The starting design is a nanobody modelled against a MerR family transcriptional regulator from Flavobacteriia, possibly a single domain of it.

Target sequence: MKKPTVISIQQFCTHYDIPPSFIESLSDFDIIEIIVDDQKYIDVNQITIIEKMIRLHYDLNVNFEGLDVILNLLSRIENLQNEINSLHNKLDFHNHNLLT

Starting nanobody: QVQLVESGGGLVQAGGSLTLSCVASGRISRRYTFGWFRQAPGKEREFVAAISLGDGITNYADSVKGRFTISRDDAKNTVYLQMNSLKPEETAVYYCAAVFSLVPTIDPDEYNYWGQGTQVTVSS

Residues are numbered sequentially along each chain, not by an antibody scheme. The nanobody's CDR1 and CDR3 meet the target's D30–E33 loop and a helical face running from D68 to N79, which CDR2 also reaches. All structures and effects on binding are computed, not measured.

The first mutant combines S52V in CDR2, where serine makes no lasting contact, with L102T in CDR3, where leucine rests on target S75. What happens to target engagement?

It is predicted to be stronger, and both substitutions enter the running best. T102 stays against S75, and its backbone hydrogen-bonds to target N79, while V52 remains clear of the target. The new bond may help, but neither substitution is tested alone.

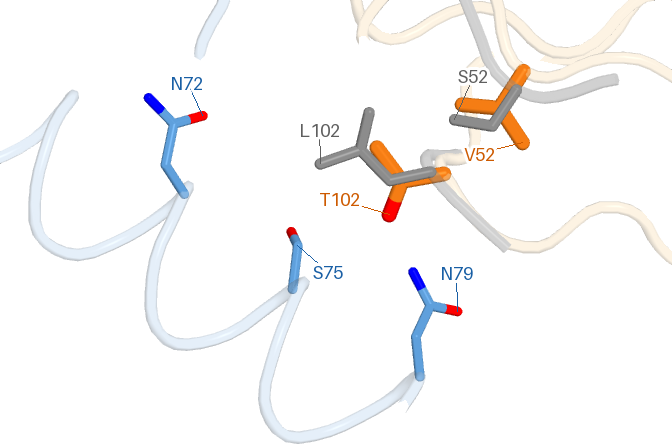
L102T and S52V with target N72, S75 and N79, showing old side chains in gray, new ones in orange and target residues in blue. Throughout, dashed lines are the polar contacts of just the one model drawn; the discussion ignores those that don't recur across predictions.

In CDR1, S29 leans on target D30, while R31 contacts target D30 and L71, salt-bridges to D68 and hydrogen-bonds to N72. How do S29T and R31Y affect the bound state?

The modelled complex is greatly destabilised. T29 keeps its contact and Y31 reaches the same partners, but the salt bridge from position 31 is gone. Binder R30 now pairs with D68, apparently a poor replacement for a positive charge at 31.

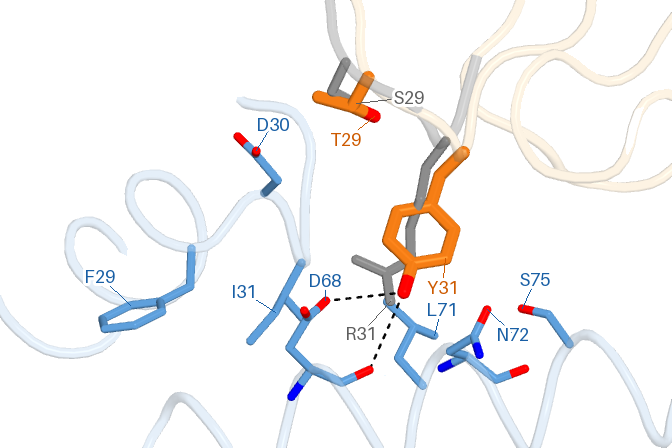
R31Y and S29T with target D30, D68, L71 and N72.

I57 in CDR2 grazes target R76 and N79, and P104 in CDR3 has no regular partner. Are I57Y and P104G predicted to strengthen or weaken binding?

They are predicted to weaken it. Y57 settles against N79, and G104 brushes it. Trading rigid proline for glycine may loosen CDR3, though the contacts do not explain the decline.

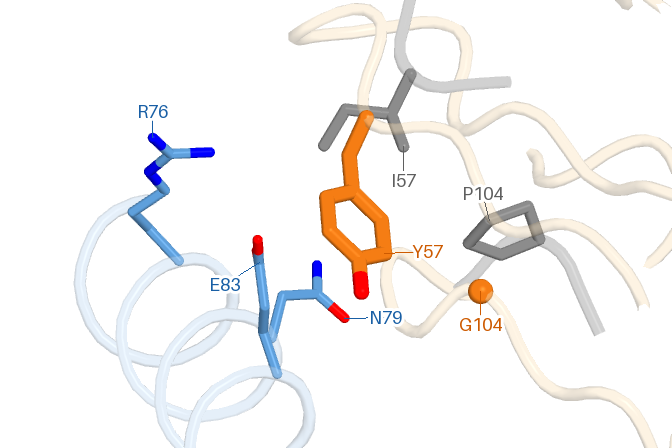
I57Y and P104G with target R76, N79 and E83.

R27 in CDR1 salt-bridges to target D30 and hydrogen-bonds to the backbone of target S27; D55 in CDR2 just reaches target N79. How should R27L with D55P rank against the running best?

It ranks far below in predicted binding. Neither new residue holds on to the target. Leucine cannot replace arginine's polar bonds, and proline may distort CDR2; either could be responsible.

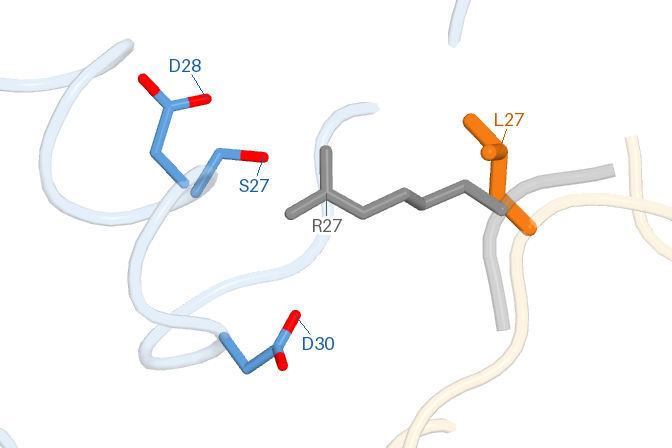
R27L with target S27, D28 and D30.

Y113 in CDR3 lies against target E33 and hydrogen-bonds to it, while I57 skims target R76 and N79. What do I57L and Y113G do to engagement?

Engagement is probably weaker. L57 rests on N79, but G113 leaves E33. Binder Y32 also stops leaning on E33, and binder Q1 loses its bond to target V36. Removing the ring plausibly unsettles this edge of the interface.

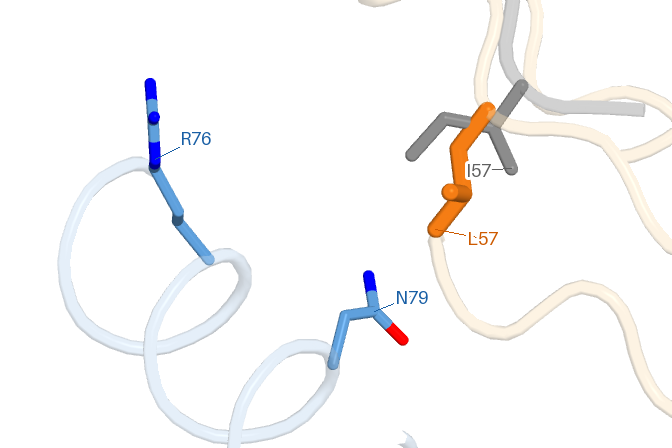
I57L with target R76 and N79.

T102 touches target S75 and bonds through its backbone to N79; N112 in CDR3 lightly contacts target P4 and D43. What is the impact of T102L and N112S on the bound state?

It is predicted to be destabilised. S112 loses contact, while L102 keeps the backbone bond and adds contact with target N72. That bond therefore does not require threonine, and either the greasier leucine or the shorter serine may be the cost.

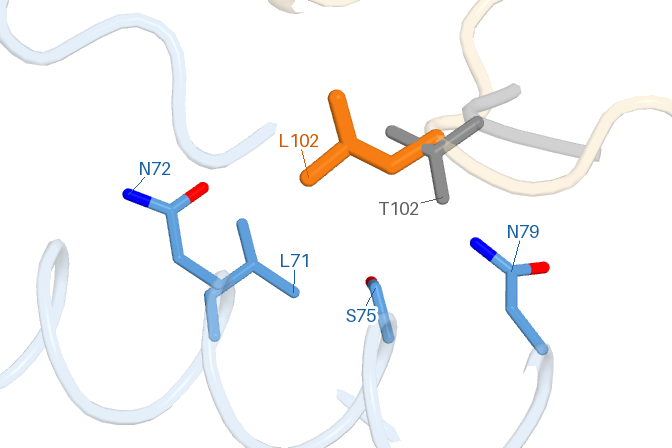
T102L with target L71, N72, S75 and N79.

Y32 in CDR1 lies against target E33 and hydrogen-bonds to it. Does Y32R strengthen or weaken predicted binding?

It weakens it. R32 forms a salt bridge with E33, but the ring's contact disappears, as does that of binder S29 with target D30. A flexible charged side chain seems to suit this spot less than tyrosine does.

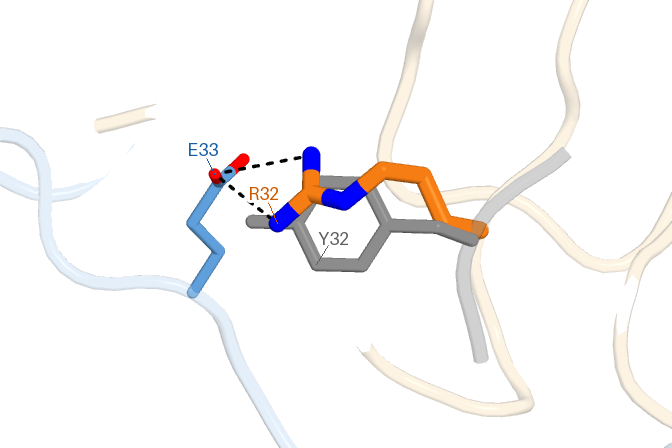
Y32R with target E33.

F100 in CDR3 covers target I31, I32 and E33, and Y113 also holds E33. Where should F100Y with Y113E rank?

It falls far below the running best in predicted binding, and the nanobody cannot be placed reliably. Glutamate could repel E33, and the added hydroxyl at 100 could crowd the loop, but both ideas are conjecture.

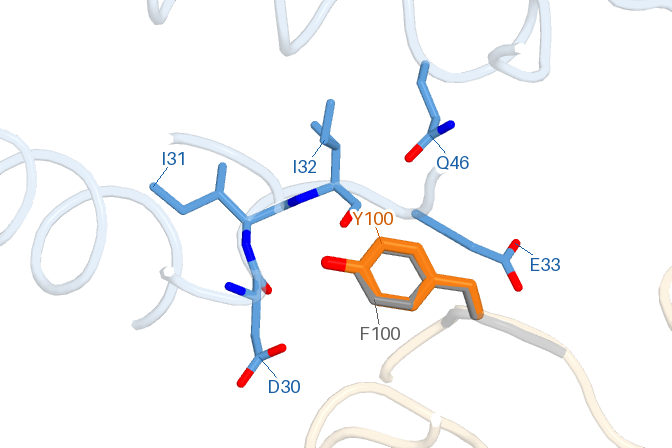
F100Y, laid onto the earlier design's pose, with target D30–E33 and Q46.

The same two rings, lying against the target's I31–E33 stretch, next receive F100R and Y113I. What follows for engagement?

It is probably much weaker, again with no trustworthy placement. Both rings are removed at once, which may leave the loop poorly supported despite arginine's attraction to acidic residues.

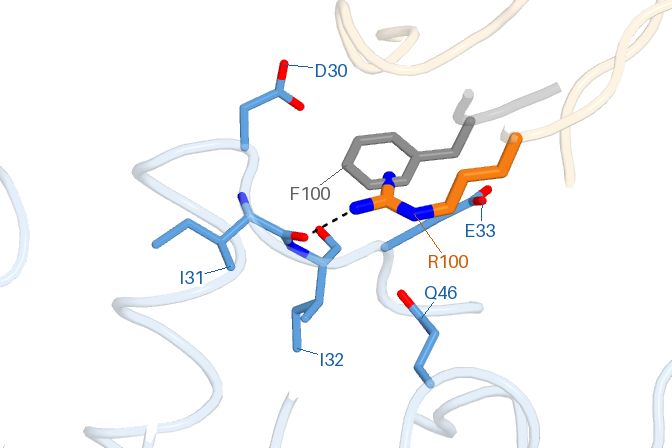
F100R with target D30–E33 and Q46.

Now I57Y, at the light contact with target R76 and N79, accompanies F100H, over target I31–E33. How does the bound state respond?

It is predicted to be stabilised, and both substitutions are carried forward. Y57 rests on N79 and hydrogen-bonds to target E83. H100 keeps a ring against I32 and E33 while bonding to the side chain and backbone of target D30.

Elsewhere, binder S29 now hydrogen-bonds to D30 as R27 lets go, binder D62 pairs with target K90, and binder N112 bonds to target D43. Polar rings seem to suit these acidic patches, although I57Y lacked the E83 bond when paired with P104G, and the credit cannot be divided.

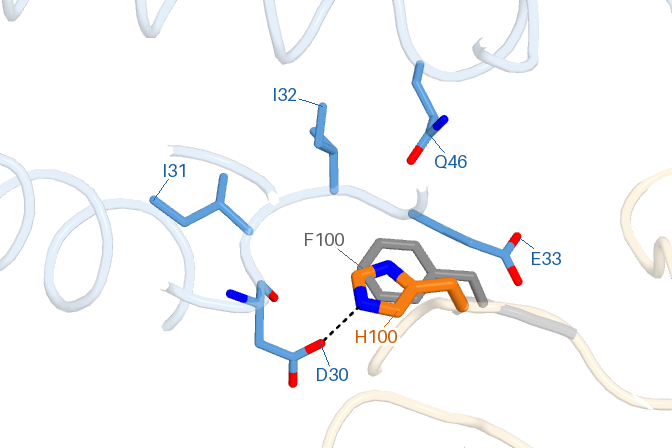
F100H with target D30–E33 and Q46.

In this running best, T102 hydrogen-bonds to target S75 and, through its backbone, to N79. Is T102D predicted to strengthen or weaken binding?

It is predicted to strengthen it, and the substitution is kept. D102 sits against S75 and retains the backbone bond. Binder R31 loses its bond to target N72, and other contacts fade too, so the contacts do not account for the gain.

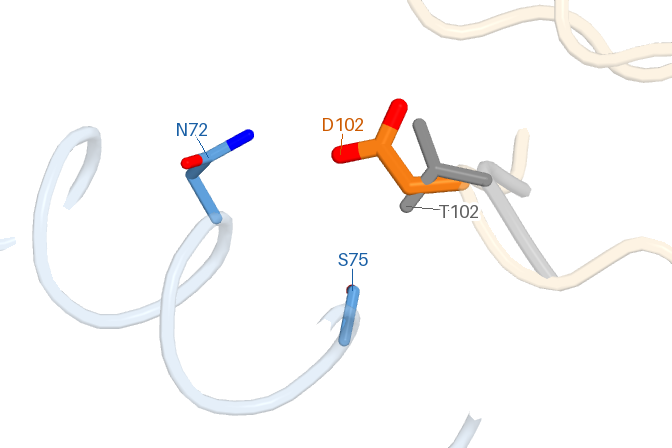
T102D with target N72 and S75.

D102 meets target S75 and N79, and its neighbour V103 lies on target S75 and E78. How should D102P with V103L rank?

Predicted binding is far below the running best. Both residues still touch the helix, but the N79 bond and the salt bridge from binder D62 to target K90 vanish. Proline has no backbone NH to donate and constrains the loop, a plausible cause, though the larger leucine may contribute.

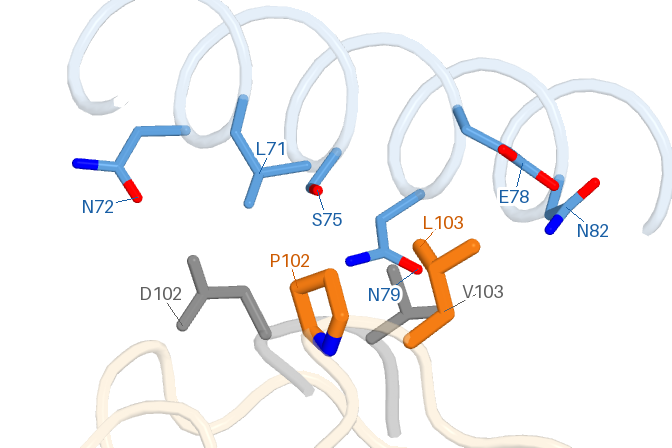
V103L and D102P with target S75, E78 and N79.

H100 bonds to target D30 and covers I32 and E33, while V103 contacts target S75 and E78. What do H100M and V103Q mean for engagement?

It is probably far weaker, and the pose becomes uncertain. Methionine lacks histidine's ring and hydrogen-bond donor, and glutamine may fit poorly in valine's place.

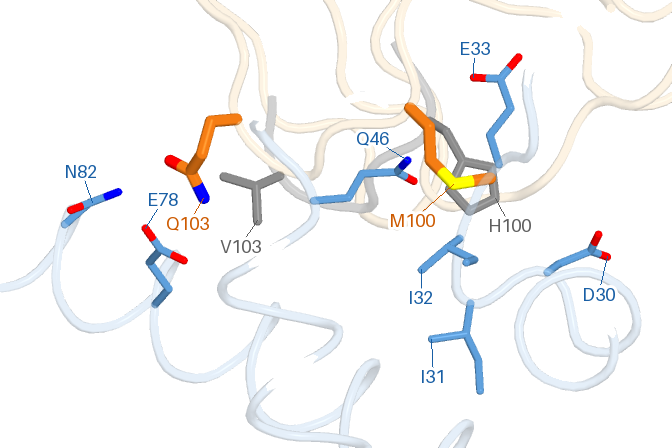
H100M and V103Q with target D30–E33, E78 and N82.

R31 salt-bridges to target D68, bonds to the backbones of target D30 and D68, and leans on L71. How does R31Q affect the bound state?

The prediction is severe destabilisation, with no dependable pose. Glutamine is shorter and uncharged, so this lone substitution suggests that arginine's reach and charge tie the target's loop and helix to the nanobody.

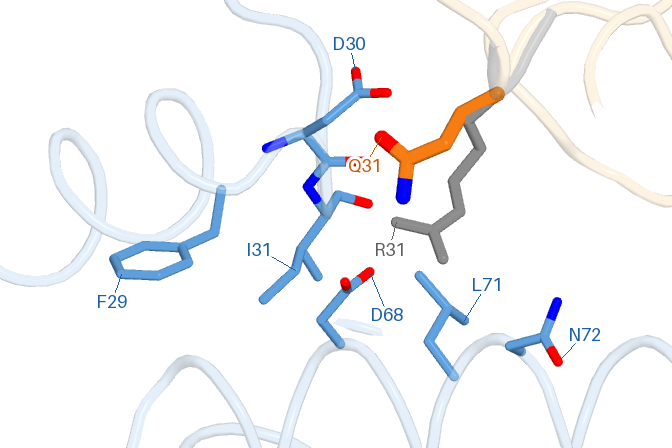
R31Q, laid onto the earlier design's pose, with target D30, D68, L71 and N72.

Y57 rests on target N79 and hydrogen-bonds to E83. Should Y57N strengthen or weaken binding?

It is predicted to weaken it greatly. The nanobody adopts a different pose, with N57 away from the target. Asparagine presumably lacks the bulk to cover N79 and the length to reach E83.

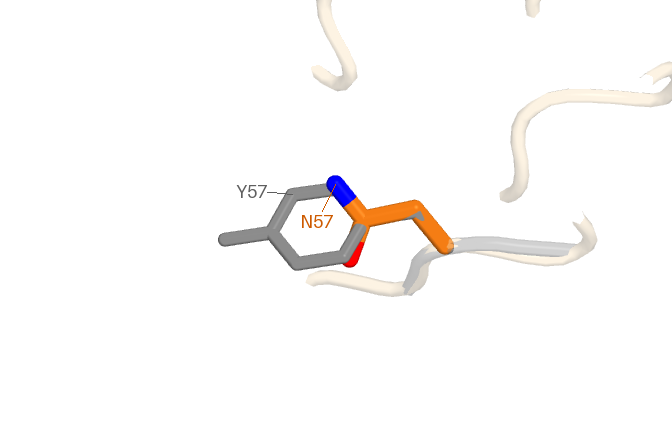
Y57N, with the old binder laid onto the new pose and no target residue close enough to draw.

S29 hydrogen-bonds to target D30, and V103 sits against target S75 and E78. Where does S29K with V103I rank?

It ranks below the running best in predicted binding. K29 touches D30 without the hydrogen bond or a salt bridge, and I103 gains no new partner. Extra length appears to buy nothing at either position.

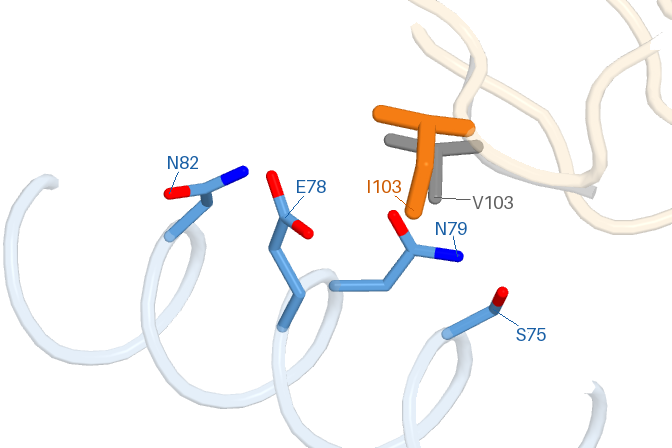
V103I with target S75, E78, N79 and N82.

The best design overall carries S52V, I57Y, F100H and L102D. Its modelled interface is confident, and its predicted binding is far better than the starting design's.

Final nanobody: QVQLVESGGGLVQAGGSLTLSCVASGRISRRYTFGWFRQAPGKEREFVAAIVLGDGYTNYADSVKGRFTISRDDAKNTVYLQMNSLKPEETAVYYCAAVHSDVPTIDPDEYNYWGQGTQVTVSS

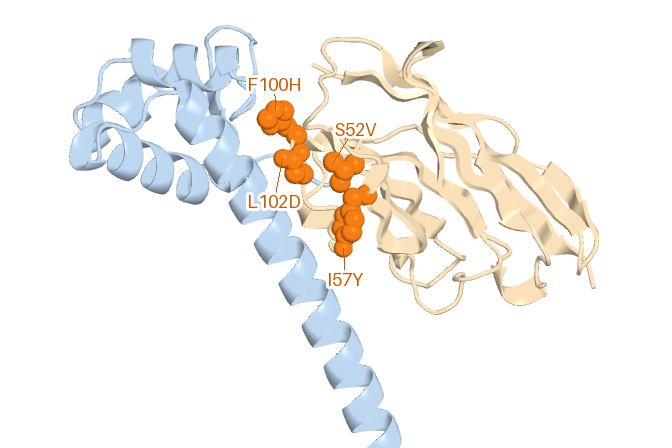
The final complex, with the target pale blue, the binder pale orange and side chains that differ from the start as orange spheres.

For this target, the predictions favor hydrogen-bond donors aimed at its acidic residues. Single substitutions support arginine at binder position 31 for target D68, tyrosine at 32 for target E33, tyrosine at 57 for target N79 and E83, and aspartate over threonine at 102 beside target S75. Paired substitutions suggest, less firmly, histidine at 100 and serine at 29 for target D30, tyrosine at 113 for E33, and compact valine at 103 against the helix. They argue against neutralising R31, shrinking Y57, replacing Y113, changing the proline pattern of the loops, or assuming that a new positive charge near an acid will help.